# Mutating a minibinder against a cyclophilin-like protein

The starting design is a 72-residue helical minibinder that lays its third helix across strands and loops of its target, a cyclophilin-like domain-containing protein from Staphylococcaceae.

Target sequence: MNTVKIKVEDTIFTANFFDNPTAIEIENLLPLKLTMKELNNNEKYYNFPQNFSKNPQFIKQINKGDIMLYQDNCLVIFYKDFTTNIQYTPIGKINNVENLGIIDNSSDISVSFII

Starting design: GVPPEDASPEQLARIEAAMRRAADVRGLERMRDLLDEGASEEELRRMAANLLDFYADNREVLEERARARRAQ

This is the structural model for those sequences.
């Protein structure tokens, strides 16, 4: 499990990336800046121009701060709690979730992932 | 979100050339794989848009990595 810094505007989050193959593949691309898009008033997402290995899990309960891969190439940061039947590959968790309110909006956001 | 009508053919060509200079084999490899699999025109356009977005966001970093690889 590795710590990654995630910067949005003037706020720095830390996240722990898991030790599974998918999370490692994504971590090996860092540092990156991603313009992430909004969906469902609960997530920001980014479609990579490549596929990653995946191991989709039935998560059921999503918690704010969860970082997941949807299908083959879609990185997702969730900023609200909710339940779902959609499967994801777990990537990591943001530690300081109390500050995630800054991304609770309908806009695209610029997210820097820093090692 | 990316408006497909905002980029001119010349802008798209410049971005493609920058990607080739950055030597991003994974993105080009994925496009080749899609062509070999017989992917639809819409899927190819979506992948190309994803490539352009990725390089627009990360051009300097990717070009620096490519220079470092050539210099060893």
């Amino acid at each position: 499990m590795n710590t990654v810094k995630i910067k949005v505007e003037d706020t720095i989050f830390t996240a722990n990336f898991f030790d599974n193959p998918t999370a490692i593949e994504i971590e090996n691309l860092l540092p990156l800046k991603l313009t992430m898009k909004e969906l469902n008033n609960n997530e920001k997402y980014y479609n990579f121009p490549q596929n990653f290995s995946k191991n989709p899990q039935f998560i059921k309960q999503i918690n704010k701060g969860d970082i997941m891969l949807y299908q083959d190439n879609c990185l997702v940061i969730f900023y609200k709690d909710f339940t779902t039947n959609i499967q994801y590959t777990p990537i990591g968790k943001i530690n300081n979730v109390e500050n995630l309110g800054i991304i609770d909006n309908s806009s695209d956001i610029s997210v820097s992932f820093i090692i | 979100g990316v408006p497909p009508e905002d980029a001119s053919p010349e802008q798209l060509a410049r971005i493609e050339a920058a990607m080739r200079r950055a030597a991003d084999v994974r993105g080009l490899e994925r496009m080749r794989d899609l062509l070999d699999e017989g992917a639809s025109e819409e899927e190819l356009r979506r992948m190309a848009a994803n490539l352009l977005d990725f390089y627009a966001d990360n051009r300097e970093v990717l070009e620096e990595r490519a220079r470092a690889r050539r210099a060893q």

At the center, binder Phe54 nestles among target Leu32, Tyr46, Phe48 and Pro49, while binder Met47, Asn50 and Leu51 gather around the same proline. Farther along the helix, binder Asp57, Asn58 and Arg65 hydrogen-bond to the target's backbone. From helix 2, binder Arg30 reaches target Asn51.

All structures and outcomes here are computed predictions, with no experiment behind them. Each candidate is made from the baseline, the best design so far, and compared with it. Mutations always refer to the binder.

## Leu34→Met

Q: Binder Leu34, in helix 2, has no steady contact with the target. What does methionine do here?

A: Predicted binding is essentially unchanged, and the baseline stays. Methionine makes no lasting contact either, which probably explains the tie.

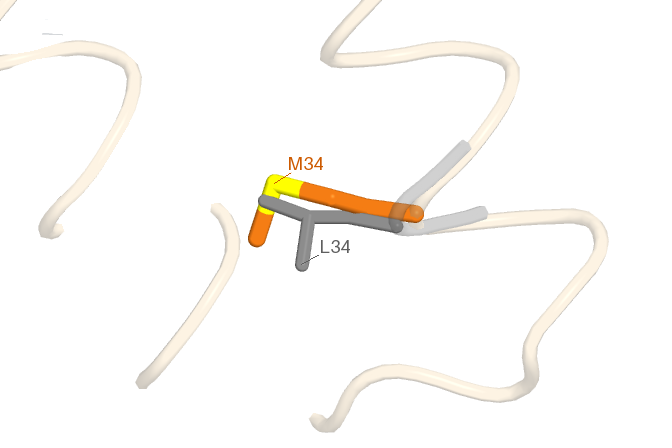
Leu34→Met, with the old side chain gray and the new one orange; target residues, blue in other close-ups, are too distant to appear. In every panel, a dashed line is a polar contact in that particular model; a bond that most other predictions lack is treated as absent in the text.

## Asn50→Gln

Q: Binder Asn50, in helix 3, rests against target Asn47 and Pro49. How does a longer amide fare?

A: It underperforms in silico, and the binder cannot be placed reliably on the target. The extra methylene may push the amide beyond the space that asparagine fits.

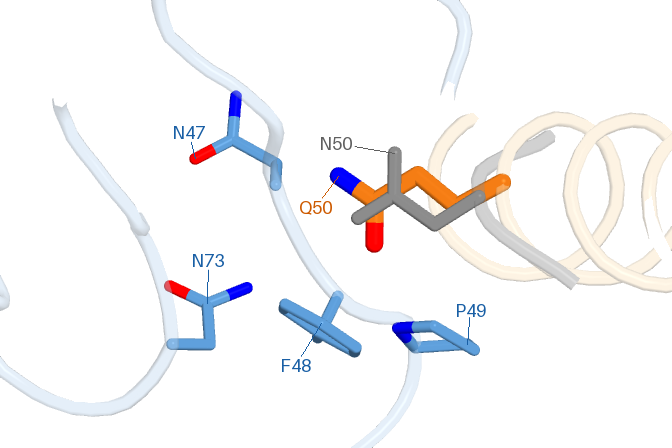
Asn50→Gln beside target Asn47, Phe48, Pro49 and Asn73.

## Asn50→His

Q: What if histidine takes that same spot against target Asn47 and Pro49?

A: The predicted effect is negative, with no dependable binding arrangement. Histidine can also hydrogen-bond, so its bulkier, rigid ring is a plausible cause.

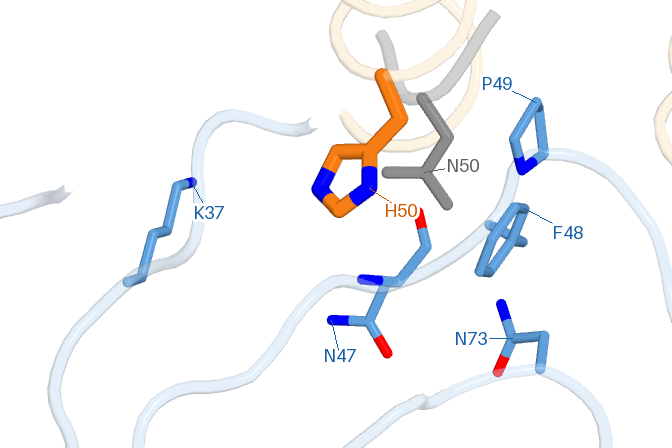
Asn50→His with target Lys37, Asn47, Phe48, Pro49 and Asn73.

## Gly27→Asn

Q: Binder Gly27, in the loop between helices 1 and 2, grazes target Pro49. What follows from giving it a side chain?

A: The mutation is expected to hurt, and the binder's position becomes uncertain. So faint a contact explains little, though the loop may need glycine's flexibility or small size.

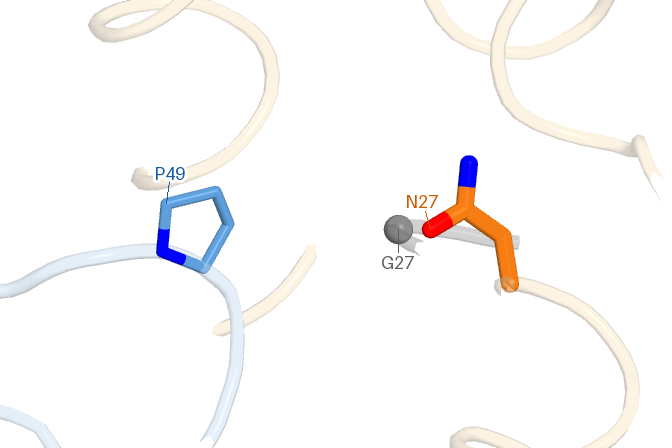
Gly27→Asn near target Pro49, with the variant overlaid on the earlier pose.

## Asp57→Glu

Q: Binder Asp57, in helix 3, touches target Leu34 and hydrogen-bonds to both the backbone and side chain of target Thr35. What happens with a longer acid?

A: Predicted binding is reduced, and no clear placement emerges. The charge is the same, which suggests that those hydrogen bonds depend on aspartate's reach.

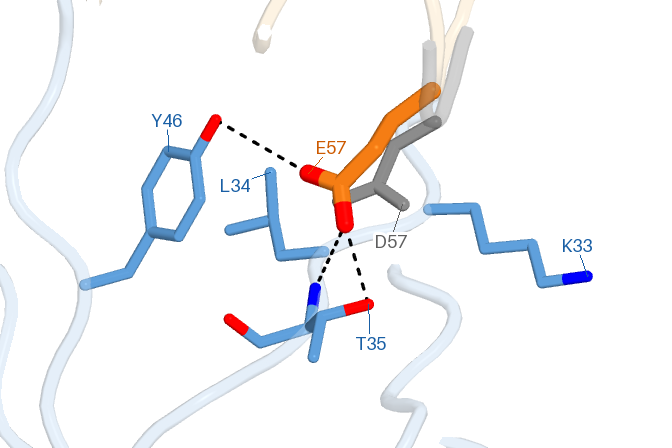
Asp57→Glu with target Lys33, Leu34, Thr35 and Tyr46.

## Phe54→Trp

Q: Binder Phe54, in helix 3, contacts target Leu32, Tyr46, Phe48 and Pro49, with a backbone hydrogen bond to that tyrosine. How does a larger aromatic compare?

A: It brings a large predicted loss and leaves the complex poorly defined. This hydrophobic patch probably matches a phenyl ring too closely to accept an indole.

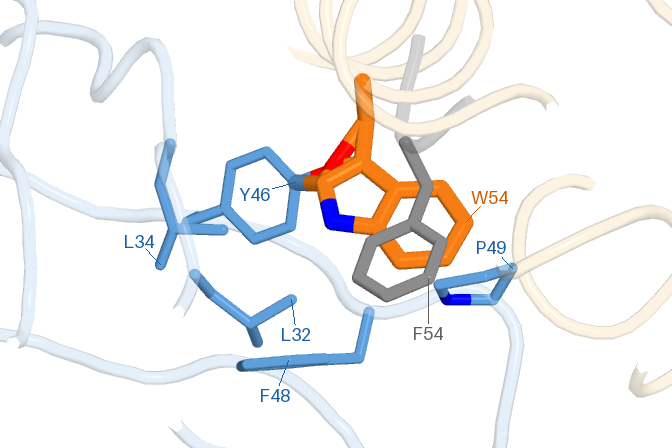
Phe54→Trp among target Leu32, Leu34, Tyr46, Phe48 and Pro49.

## Val61→Tyr + Arg65→Tyr

Q: In helix 3, binder Val61 brushes target Pro31, and binder Arg65 hydrogen-bonds to the backbone of target Leu29 and Pro31. What do two tyrosines do?

A: The predicted effect is strongly negative, without a trustworthy placement. Arginine suits exposed backbone carbonyls, so its removal may matter, as may crowding by the rings. Neither mutation is tested alone.

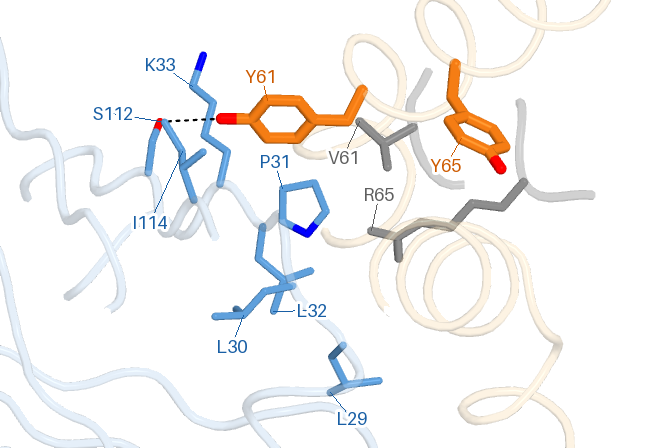
Val61→Tyr + Arg65→Tyr near target Leu29 through Lys33, Ser112 and Ile114.

## Met47→Glu

Q: Binder Met47, in helix 3, leans on target Pro49. What is the effect of an acid here?

A: The candidate underperforms in silico, and its docking is uncertain. A carboxylate is probably a poorer neighbor than methionine for the nonpolar proline ring.

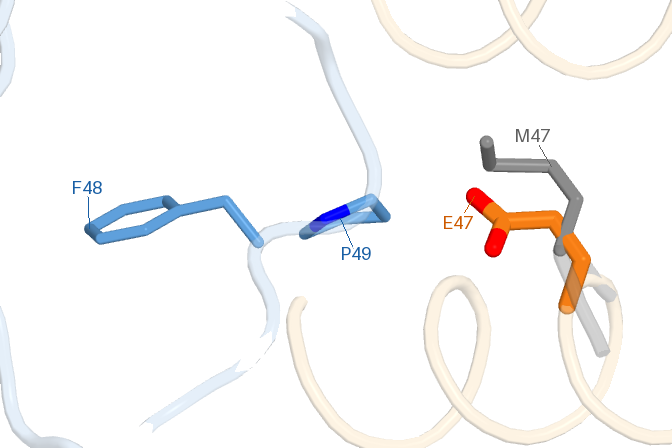
Met47→Glu beside target Phe48 and Pro49.

## Asp57→Ile

Q: Binder Asp57 meets target Leu34 as well as bonding to target Thr35. How does a hydrophobic replacement fare?

A: The result is a predicted loss, with no settled arrangement. Isoleucine cannot form side-chain hydrogen bonds, so the likely cost is the link to target Thr35.

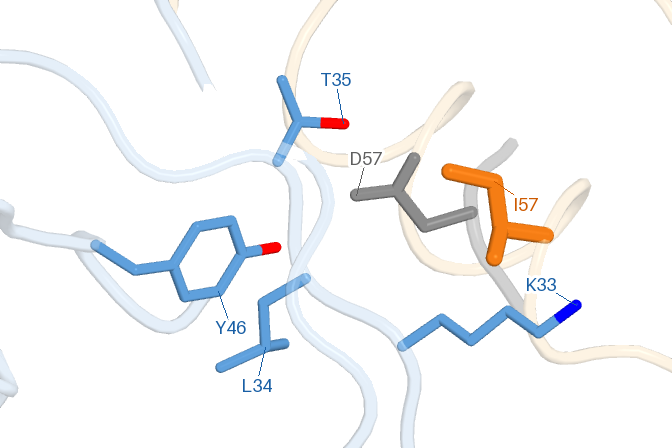
Asp57→Ile with target Lys33, Leu34, Thr35 and Tyr46.

## Asn50→Val

Q: What if compact, nonpolar valine replaces binder Asn50 against target Asn47 and Pro49?

A: Predicted binding is sharply reduced, and the binder finds no convincing position. Taken with glutamine and histidine, this suggests that the site needs both asparagine's shape and its polarity.

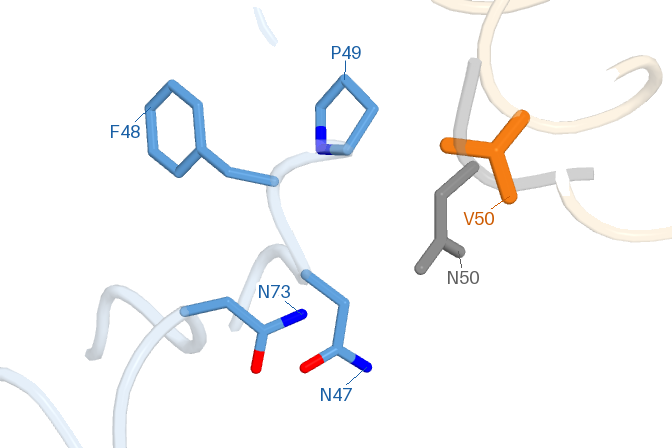
Asn50→Val beside target Asn47, Phe48, Pro49 and Asn73.

## Arg26→Met

Q: Binder Arg26, in helix 1, only skims target Gln50. What does uncharged methionine change?

A: It is expected to help, and this candidate becomes the baseline. Met26 itself has no steady target contact. However, binder Arg30 gains a salt bridge to target Glu25 and contacts with target Gln50 and Phe52, while binder Met47 eases away from target Pro49. The benefit seems indirect, perhaps a shift in how the binder sits.

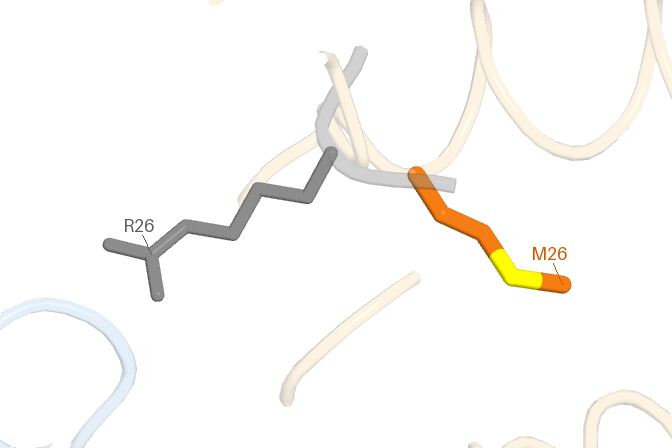
Arg26→Met, with the old binder overlaid on the new pose and no target residue near enough to draw.

## Glu29→Asp + Met47→Gln

Q: Binder Glu29, in helix 2, lightly touches target Gln50, and binder Met47 now just grazes target Pro49. How does changing both work out?

A: The predicted effect is negative, so neither is kept. Gln47 hydrogen-bonds to target Asn51 and the backbone of target Gln50, while Asp29 makes no stable contact. Elsewhere, binder Met31 loses its packing with target Gln50, as does binder Asp57 with target Leu34 and Thr35. These losses may outweigh the new bonds, but neither mutation can be singled out.

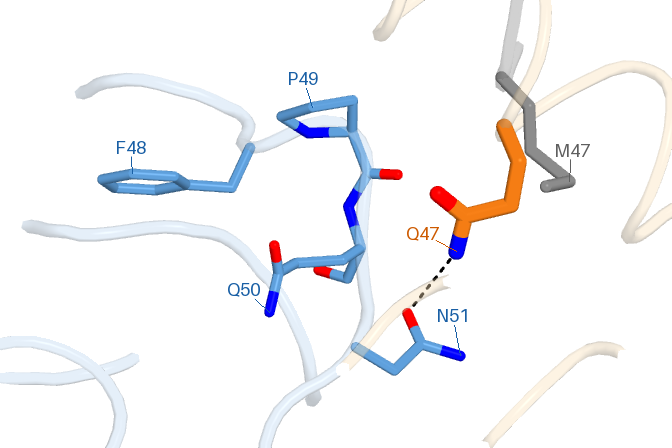
Met47→Gln with target Phe48, Pro49, Gln50 and Asn51.

## Leu28→Ser + Leu34→Met

Q: Binder Leu28, in the loop, has glancing contact with target Leu29, Pro49 and Gln50, and binder Leu34 now rests on target Asn51. What do serine and methionine do together?

A: The pair outperforms the baseline in silico, and both are carried forward. Ser28 hydrogen-bonds to target Gln50, and Met34 lies against target Gln50 and Asn51, plausibly a closer fit to this polar loop. Leu34→Met alone is neutral in the starting design, but that position lacks steady contact there, so the credit here remains undivided.

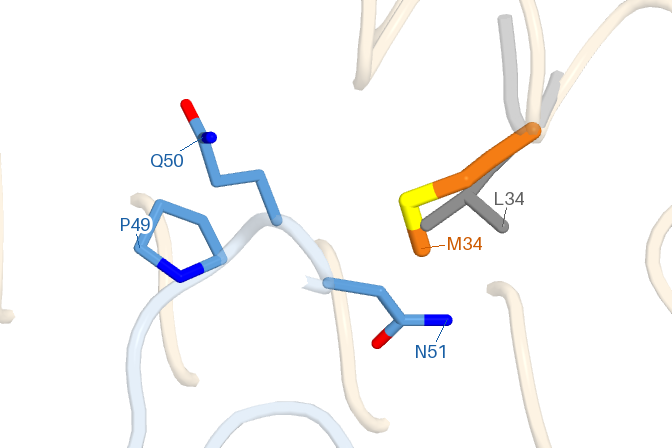
Leu34→Met beside target Pro49, Gln50 and Asn51.

## Leu51→Tyr

Q: Binder Leu51, in helix 3, sits against target Pro49. How does an aromatic ring compare?

A: Predicted binding is greatly improved, giving a new baseline. Tyr51 keeps the contact with target Pro49, and binder Met26 now meets that proline too. Aromatic faces pair well with proline rings, which may account for the gain.

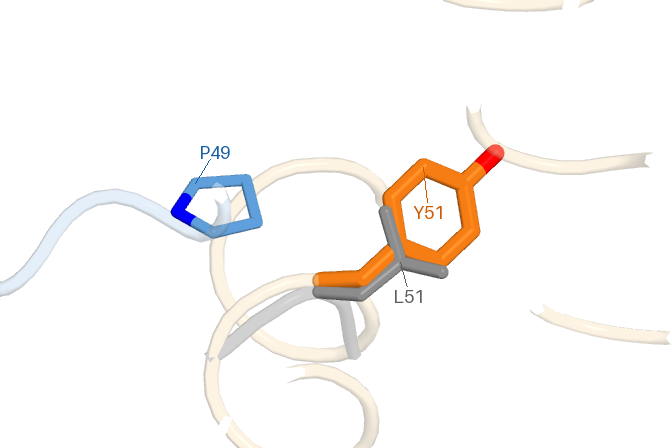
Leu51→Tyr next to target Pro49.

## Phe54→Leu

Q: Binder Phe54 now touches target Leu34 along with Leu32, Tyr46, Phe48 and Pro49. What happens with a smaller hydrophobic residue?

A: Leucine is expected to hurt badly, and the binder's placement is unresolved. It probably underfills the patch. Since tryptophan also does poorly, shape appears to matter beyond hydrophobicity.

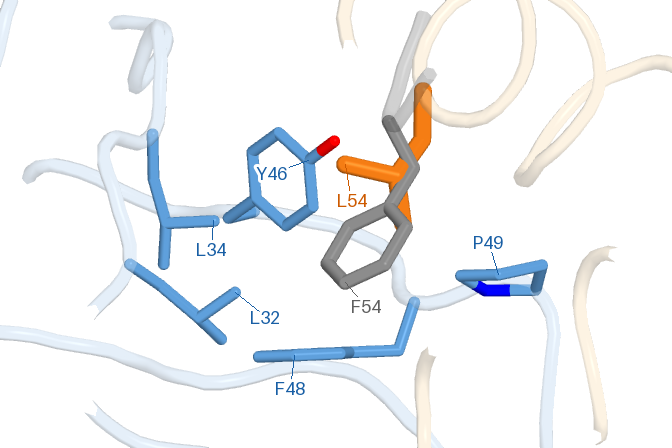
Phe54→Leu overlaid on the earlier pose, among target Leu32, Leu34, Tyr46, Phe48 and Pro49.

## Asn50→Tyr + Asp57→Lys

Q: Binder Asn50 now contacts target Asn47, Phe48 and Pro49, hydrogen-bonding to the phenylalanine's backbone. Binder Asp57 touches target Lys33 and Leu34 and bonds to target Thr35. What do a ring and a charge reversal do?

A: They produce a large predicted loss with no reliable arrangement, and the baseline stands. Both plausibly disrupt short-range hydrogen bonds, though their shares cannot be separated.

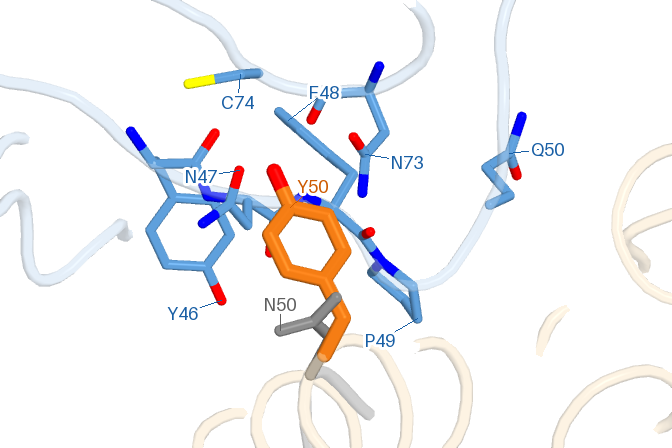
Asn50→Tyr overlaid on the earlier pose, near target Tyr46 through Gln50, Asn73 and Cys74.

## The resulting design and what the target wants

The best design overall carries Arg26→Met + Leu28→Ser + Leu34→Met + Leu51→Tyr, and it far outperforms the start in silico, with a confidently modelled interface.

Final design: GVPPEDASPEQLARIEAAMRRAADVMGSERMRDMLDEGASEEELRRMAANYLDFYADNREVLEERARARRAQ

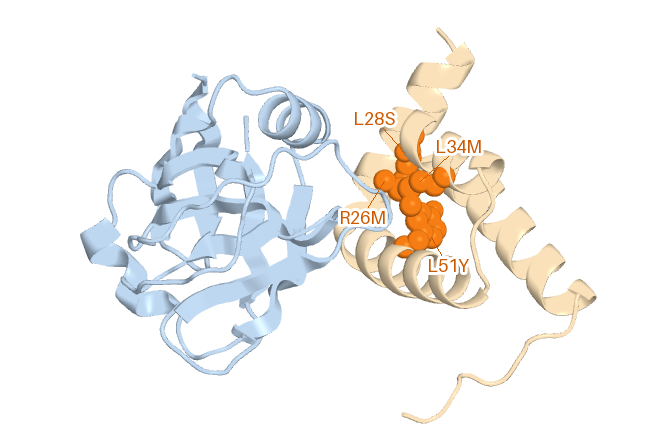
The whole final complex, with the target pale blue, the binder pale orange and side chains that differ from the start as orange spheres.

The predictions favor an interface carried by helix 3, with phenylalanine at binder position 54 filling the hydrophobic patch and tyrosine at 51 against target Pro49. Around this core, they favor short polar side chains that reach the target's backbone: binder Asn50 to target Phe48, and binder Asp57 to target Thr35. Binder Asn58 and Arg65 extend this row of hydrogen bonds, though neither is varied alone.

At the edge, the favored design sets binder Met26 against target Pro49 and binder Ser28, Met31 and Met34 around target Gln50, while binder Arg30 pairs with target Glu25.

The predictions argue against resizing binder Phe54, replacing binder Asn50 or Asp57 even with close relatives, and putting asparagine at binder position 27, glutamate at 47 or paired tyrosines at 61 and 65. New hydrogen bonds need not improve predicted binding when existing packing is lost alongside them.